Client: The target is a bacterial response regulatory domain-containing protein.

Target sequence: MSDTSSIRILTVDDHKMFREGLAMVLATQPDMDLVAQATNGREAIQQFRQHRPDITLMDLQMPEMNGLQAMVAIRKEFPDAKIIILTTYESDVGDALKLGARAYLLKTQLDKELLGTIRAVQAGPGS

Starting nanobody, numbered sequentially: QVQLVESGGGLVQAGGSLRLSCAASGYTDGIAYVGWFRQAPGKEREGVAAMSMFIPLTLYADSVKGRFTISRDKGKNTVYLQMDSLKPEDTATYYCAATVYYPDGSYVRQWGQGTQVTVSS

Structure prediction before any mutation:
């Protein structure tokens, strides 16, 4: 039958319960596969290199290396990386977009916006 | 490597019940999440229910809340979907899938082959 190509997703967040919630949401979607998780920015870079995901969901507020620093590092090595920034603060939006995020989402909006945003970013402009 | 085998499908009249089983074998210690999905003819596959093997968290599609229950049997590496108050629109091929964690840090989704559920009016 239709074994469709799945959107391969890396999640990056330092909070275990939030990562588990994301993983469960993805587990209900037939077209989305969690391929790796990372708990900080350095680990995110390592996991991106290893798994080459289609979409990276990246938390901004992490210890050691924040999500903007991680995104910049990933995009320097992989210019076509599709990164969606997750944040609790609206004040971070301008920086994320200027540095190359494909989208951002407030964590308070994830229940309504996450899946549609993943699909829109995967499809690209004008799709 | 994980293998999943669904069973328990069949023909049932509207209002009836069925219990689907998803028996896992192989590298079952790595199973992190299990989901049930369905695909009716001419429609896209959709998620029905999911559970975590790590924490007591389950999710259900709105269309099945209150009628379907996902559960597991620890001793048998089997996940179940209890389907009550079945409706003709529940007719579909039902699939289970597992998100499996491997020691190299990767997750891989593994699908079962599916079992047919037909609900007659």
């Amino acid at each position: 039958m239709s074994d469709t190509s799945s959107i391969r997703i890396l999640t990056v967040d330092d909070h275990k319960m939030f990562r588990e919630g994301l993983a469960m949401v993805l587990a209900t979607q037939p077209d989305m596969d969690l391929v790796a998780q990372a708990t900080n920015g350095r680990e995110a870079i390592q996991q991106f290199r290893q798994h080459r995901p289609d979409i990276t969901l990246m938390d901004l507020q992490m210890p050691e290396m924040n999500g903007l620093q991680a995104m910049v590092a990933i995009r320097k090595e992989f210019p076509d990386a599709k990164i969606i920034i997750l944040t609790t603060y609206e004040s971070d939006v301008g920086d994320a977009l200027k540095l190359g995020a494909r989208a951002y989402l407030l964590k308070t909006q994830l229940d309504k916006e996450l899946l549609g945003t993943i699909r829109a970013v995967q499809a690209g402009p004008g799709s | 490597q994980v293998q999943l085998v669904e069973s328990g499908g069949g023909l049932v009249q509207a209002g009836g019940s069925l219990r689907l089983s998803c028996a896992a074998s192989g590298y079952t210690d790595g199973i992190a999440y299990v989901g049930w999905f369905r695909q009716a003819p001419g429609k896209e596959r959709e998620g029905v229910a999911a559970m975590s093997m790590f924490i007591p968290l389950t999710l259900y599609a709105d269309s099945v809340k209150g009628r379907f229950t996902i559960s597991r049997d620890k001793g048998k590496n089997t996940v179940y979907l209890q389907m009550d108050s079945l409706k003709p629109e529940d007719t579909a091929t039902y699939y289970c899938a597992a998100t499996v964690y491997y020691p190299d840090g990767s997750y891989v989704r593994q699908w079962g082959q599916g079992t047919q559920v037909t609900v007659s009016s």

Consultant: All the structures and binding outcomes we discuss are computed, not measured.

Client: What does Phe54Asp/Gly105Met/Tyr107Val do to the nanobody?

Consultant: It is predicted to weaken binding. In CDR3, Val107 keeps the backbone hydrogen bond to target Val35 but loses the ring's contact with Gln37, while Met105 reaches target Glu43 and Gln47. In CDR2, Asp54 makes no lasting contact. Binder Tyr101 picks up Gln37, but the Tyr33 hydrogen bond to target Glu20 and the Arg109 salt bridge to target Asp33 disappear. Those losses may outweigh the gains, so the starting sequence remains the working design.

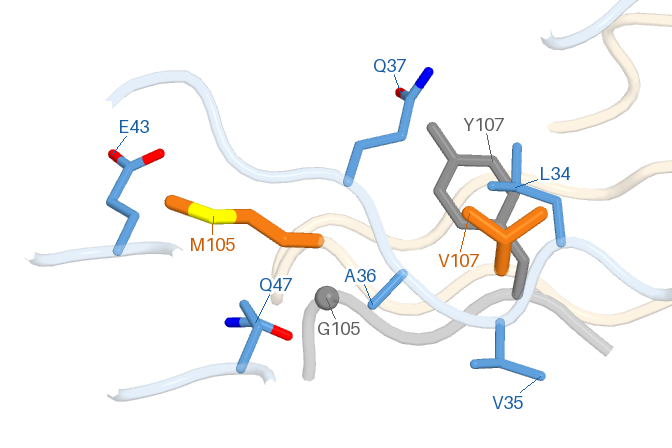
Tyr107Val and Gly105Met near target Leu34 to Gln37, Glu43 and Gln47, with old side chains gray, new ones orange and target residues blue. Dashes in these pictures mark polar contacts in a single prediction; the description keeps to bonds found in a majority of the models.

Client: What about Tyr107Lys alone?

Consultant: That mutant is a far poorer predicted binder, with no reliable placement on the target. Tyr107 lies against target Leu34, Val35, Ala36 and Gln37, and a flexible, charged lysine probably suits this largely nonpolar patch badly.

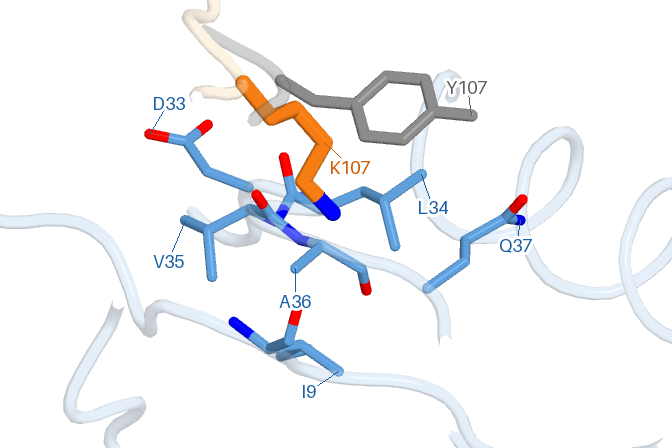
Tyr107Lys overlaid on the earlier pose, near target Ile9 and Asp33 to Gln37.

Client: And Tyr33Ala/Thr58Trp/Tyr107Met?

Consultant: It ranks far worse, and its binding position is uncertain. Alanine removes the CDR1 ring that rests on target Ala23 and Met24 and hydrogen-bonds to Glu20. Methionine removes the ring at 107, and tryptophan adds bulk where Thr58 only grazes target Met24. Any of these could contribute.

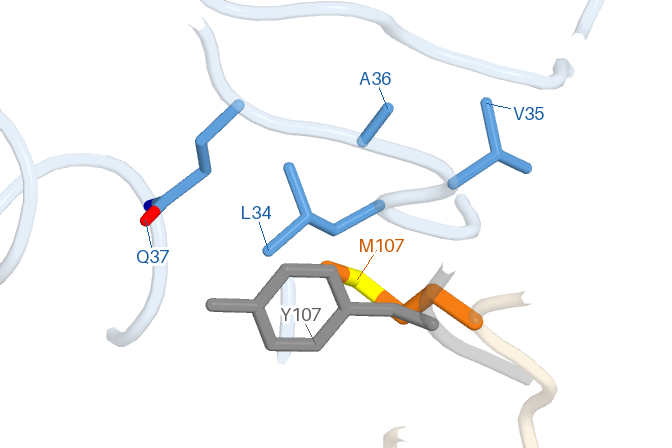
Tyr107Met overlaid on the earlier pose, beside target Leu34 to Gln37.

Client: How does Arg109Val fare?

Consultant: It is predicted to bind much more weakly, and no dependable pose emerges. Arg109 in CDR3 hydrogen-bonds to the backbone of target Leu26, Gln29 and Met32 and forms a salt bridge with Asp33. Valine has no charge, reach or side-chain donors to replace that network.

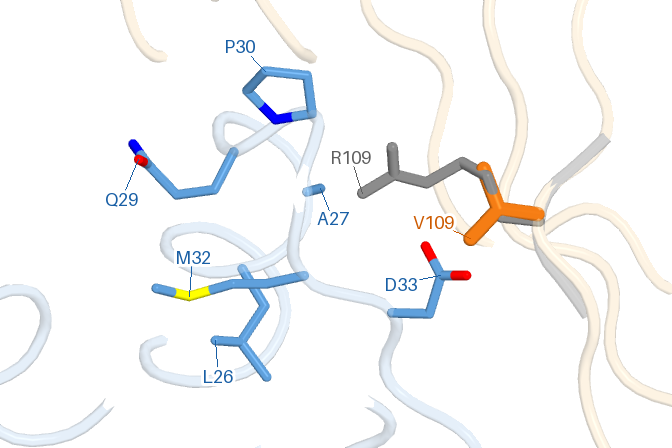
Arg109Val overlaid on the earlier pose, near target Leu26, Gln29, Met32 and Asp33.

Client: What happens with Asp104Ser/Tyr107Phe?

Consultant: This is a better predicted binder and becomes the working design. Phe107 keeps the contacts with target Leu34 to Gln37 and the backbone bond to Val35, suggesting that the hydroxyl is dispensable. Ser104 gives up a backbone hydrogen bond to target Gln50, while binder Ser106 gains a hydrogen bond to target His51. Neither substitution can be credited alone.

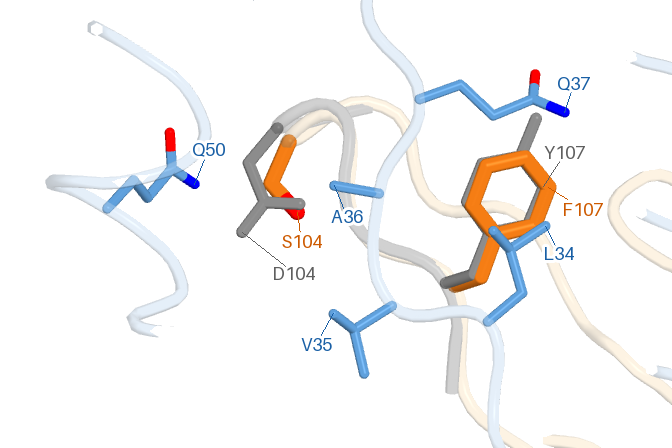
Tyr107Phe and Asp104Ser with target Leu34 to Gln37 and Gln50.

Client: What of Ala32Ser/Phe54Asn/Thr99Ile on that background?

Consultant: It is predicted to strengthen binding, so all three substitutions join the working design. Phe54 only brushes target Glu20, whereas Asn54 hydrogen-bonds to it, as binder Ser52 now does too. Ile99 in CDR3 adds a nonpolar contact with target Ala27, while position 32 still has no lasting contact. Ser104 restores the bond to target Gln50, and Arg109 loses its bond to target Leu26. Neutral donors around the Glu20 carboxylate plausibly help, though their share is not isolated.

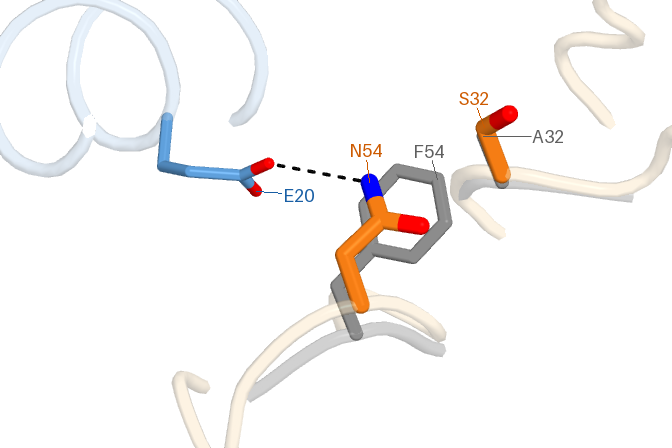
Phe54Asn and Ala32Ser with target Glu20.

Client: What does Ser52Arg/Thr58Tyr give?

Consultant: A much poorer predicted binder. Arg52 forms a salt bridge with target Glu20, but Asn54 loses its hydrogen bond there, Tyr33 its packing there, and Ile55 its contact with target Met17. Tyr58, like threonine, hardly reaches target Met24. The long arginine may crowd its CDR neighbors.

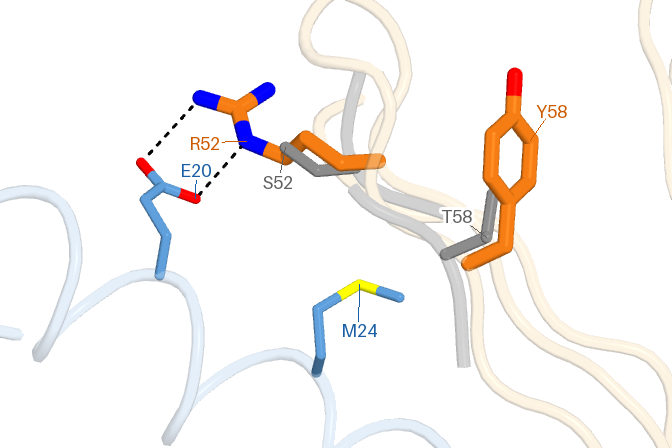
Ser52Arg and Thr58Tyr with target Glu20 and Met24.

Client: And Gly105Gln/Arg109Ile?

Consultant: The mutant ranks far worse and has no trustworthy pose. Isoleucine cannot supply arginine's bonds to the target backbone or its salt bridge to Asp33, a likely cause. Glutamine also replaces a flexible glycine that skims the target, with an unknown effect.

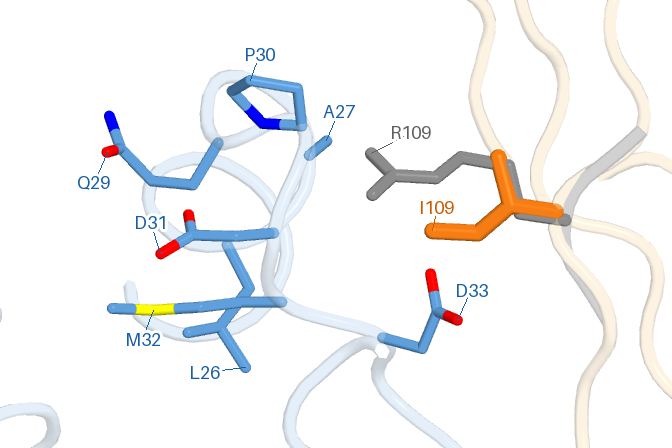
Arg109Ile overlaid on the earlier pose, near target Leu26, Ala27 and Gln29 to Asp33.

Client: How about Tyr101Lys?

Consultant: It is predicted to bind more tightly and enters the working design. Neither side chain at this CDR3 position holds a steady contact with the target, and binder Ser104 loses its backbone bond to target Gln50. The contacts do not explain the gain.

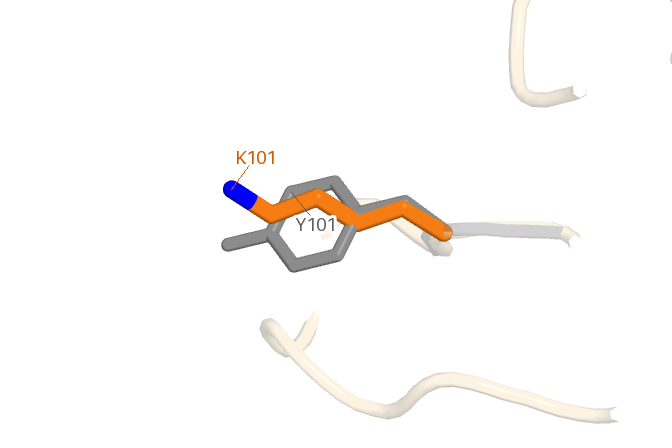
Tyr101Lys, with no target residue close enough to be drawn.

Client: What does Arg109Thr do?

Consultant: It is predicted to weaken binding greatly. Threonine only grazes target Asp33, and the salt bridge and bonds to the Gln29 and Met32 backbone are gone. A short polar side chain apparently cannot do arginine's job.

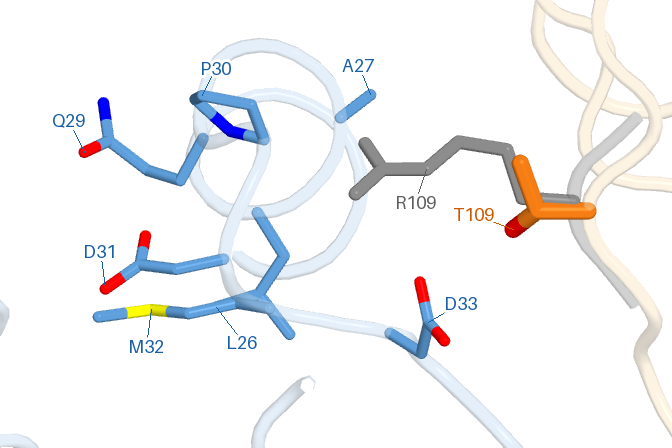
Arg109Thr near target Leu26, Ala27 and Gln29 to Asp33.

Client: And Leu59Phe/Val108Pro/Arg109Lys?

Consultant: This ranks far worse, without a credible pose. Lysine keeps the charge but lacks arginine's broad hydrogen-bonding head. Phenylalanine may be too large where Leu59 fits against target Met24, Val25 and Thr28, and proline could distort CDR3, although Val108 has no lasting target contact. Lysine therefore cannot be judged alone.

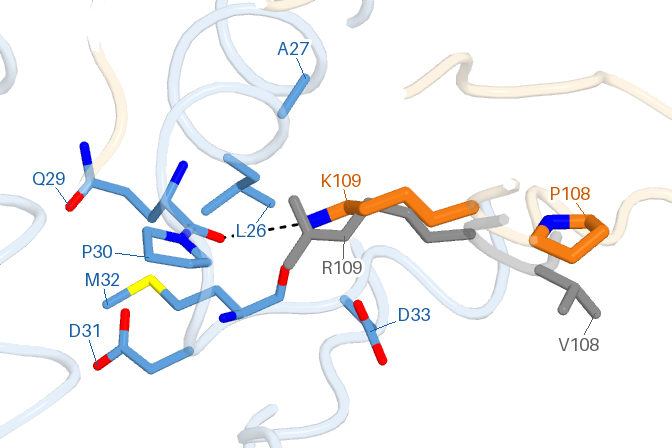
Arg109Lys and Val108Pro near target Leu26, Ala27 and Gln29 to Asp33.

Client: What about Asn54Phe/Phe107Tyr?

Consultant: Restoring these starting residues gives a far poorer predicted binder. Tyr107 keeps the ring contacts and even adds a hydrogen bond to target Gln37, while Phe54 loses the hydrogen bond and close contact with target Glu20. That points toward position 54, though only by inference.

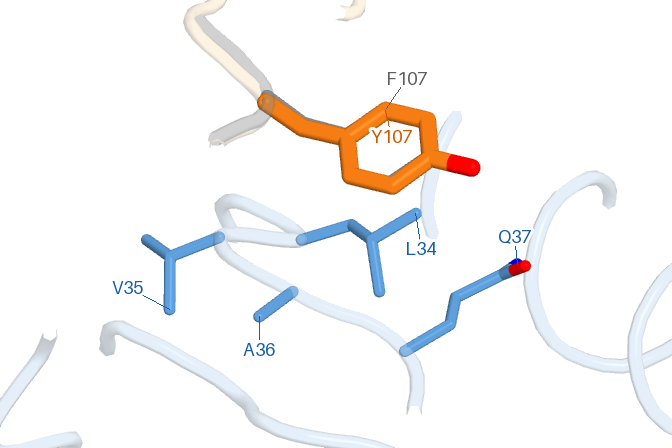
Phe107Tyr against target Leu34 to Gln37.

Client: How does Ala50Leu/Leu57Trp do?

Consultant: It is predicted to bind far more weakly. Both CDR2 side chains touch more of the target helix: Leu50 settles on Met24 and Ala27, and Trp57 adds Met17 and Gly21. Binder Arg109 also gains a bond to the target Ala27 backbone. However, Ser52 loses its bond to target Glu20, Tyr33 its packing there, and framework Phe37 its contact with target Gln29. The bulk may disturb the fit.

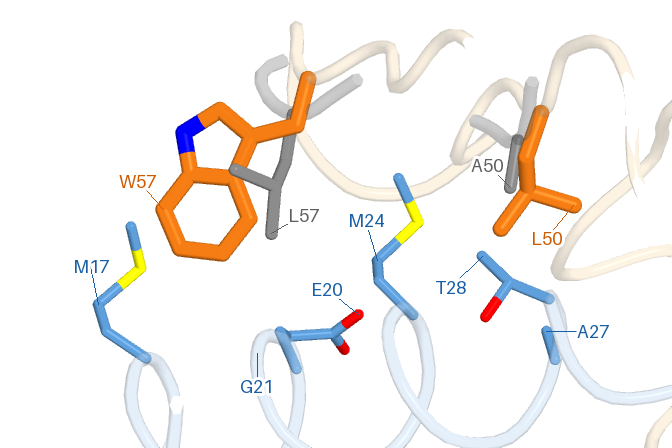
Leu57Trp and Ala50Leu with target Met17, Glu20, Gly21, Met24, Ala27 and Thr28.

Client: And Tyr33Phe/Ser52Gly/Gly105Pro?

Consultant: That is a much poorer predicted binder, with no well-defined placement. The substitutions at 33 and 52 remove hydroxyls from residues that hydrogen-bond to target Glu20, which could explain it. Proline may also strain CDR3, where Gly105 skims target Val35 and Ala36.

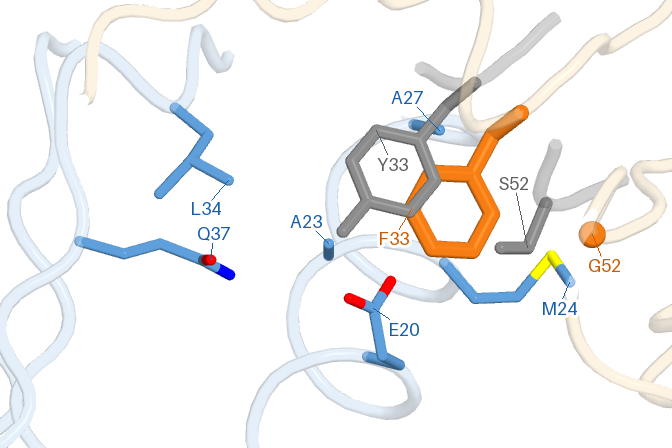
Tyr33Phe and Ser52Gly near target Glu20, Ala23, Met24, Ala27, Leu34 and Gln37.

Client: What comes of Phe107Asn?

Consultant: It ranks far worse. Asparagine stays against target Val35, keeps that backbone bond and adds a hydrogen bond to the Leu34 backbone. But the packing against Leu34, Ala36 and Gln37 goes, as does binder Phe37's contact with target Gln29. Broad nonpolar coverage seems to matter more here than an extra bond.

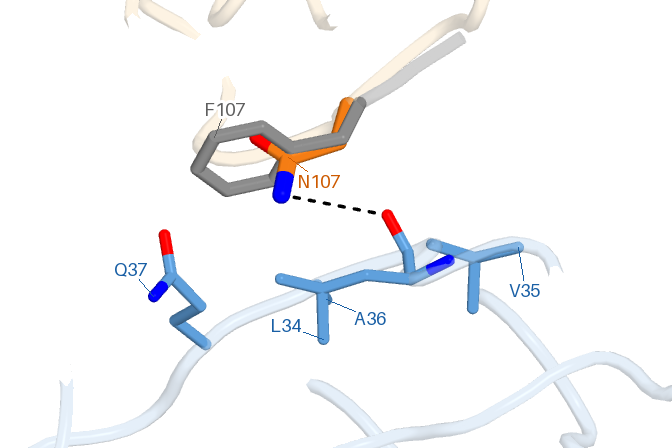
Phe107Asn beside target Leu34 to Gln37.

Client: What about Ser52Arg/Leu59Ser?

Consultant: The pair is predicted to weaken binding sharply. Arg52 again forms a salt bridge with target Glu20, and again Asn54 loses its bond and Tyr33 its packing there, though Tyr33 gains target Ala27. Ser59 is too small to keep leucine's hold on target Met24, Val25 and Thr28. Both substitutions may cost something.

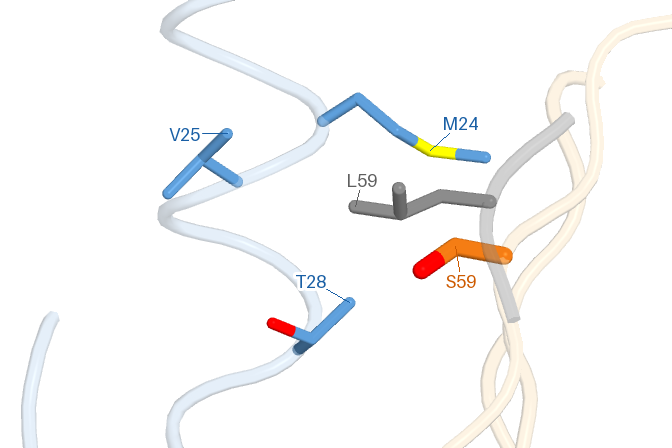
Leu59Ser near target Met24, Val25 and Thr28.

Client: And Ala50Trp/Phe107Leu?

Consultant: It is predicted to bind more weakly. Leu107 contacts the same target residues as phenylalanine. Trp50 presses against target Ala27 and Thr28, which alanine only brushes, and both it and Arg109 hydrogen-bond to the Ala27 backbone. These contacts leave the decline unexplained.

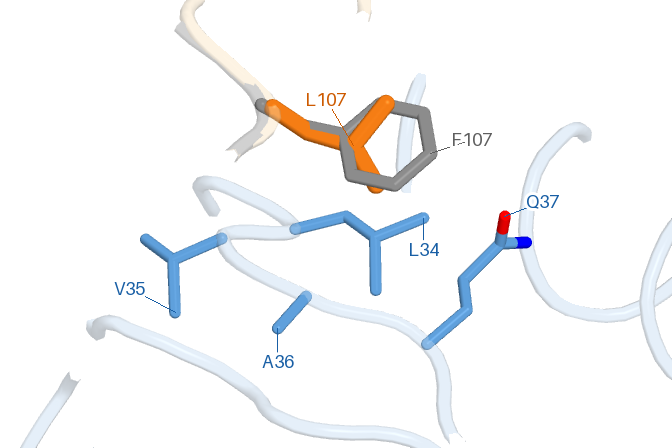
Phe107Leu against target Leu34 to Gln37.

Client: How does Ile55Val compare?

Consultant: It ranks about the same. Valine keeps isoleucine's contacts with target Met17 and Glu20, so the extra carbon seems to matter little at this CDR2 position. The working design retains Ile55.

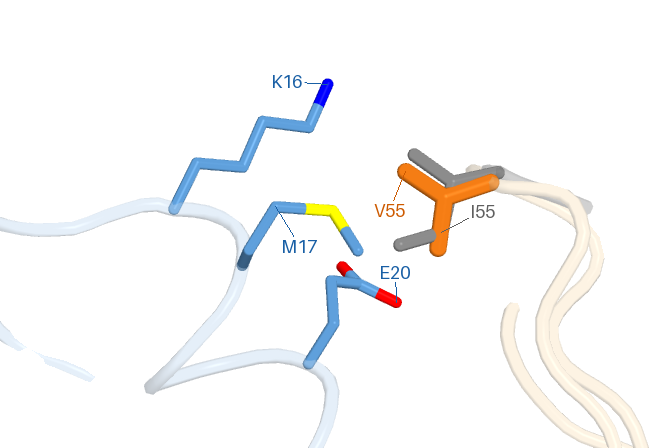
Ile55Val near target Lys16, Met17 and Glu20.

Client: Which design is best overall?

Consultant: The one carrying Ala32Ser/Phe54Asn/Thr99Ile/Tyr101Lys/Asp104Ser/Tyr107Phe. It is a far better predicted binder than the start, and its interface is modelled with confidence.

Final nanobody: QVQLVESGGGLVQAGGSLRLSCAASGYTDGISYVGWFRQAPGKEREGVAAMSMNIPLTLYADSVKGRFTISRDKGKNTVYLQMDSLKPEDTATYYCAAIVKYPSGSFVRQWGQGTQVTVSS

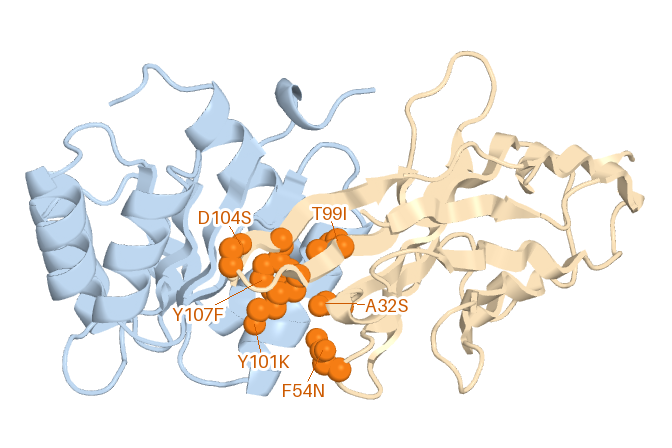
The final complex, with the target pale blue, the binder pale orange and side chains that differ from the start as orange spheres.

Client: So what does this target want from a binder?

Consultant: The predictions favor arginine at binder position 109, bonding to the target's Gln29 and Met32 backbone and to Asp33. At 107 they favor an aromatic ring, phenylalanine in the best design, covering target Leu34 to Gln37 while its backbone pairs with Val35. Around target Glu20 they favor the neutral donors Tyr33, Ser52 and Asn54.

Moderately sized nonpolar residues cover the target helix: isoleucine or valine at 55 on Met17, Leu57 and Leu59 on Met24, and Ile99 on Ala27. Framework Phe37, Arg45 and Trp111 gather around target Pro30, and Ser106 bonds to target His51.

The predictions argue against replacing Arg109 or putting lysine or asparagine at 107. Less firmly, because the substitutions come in combinations, they disfavor arginine at 52, bulk at 50 and 57, and removing the donors around Glu20. New contacts appear to be worth little when they displace that existing network.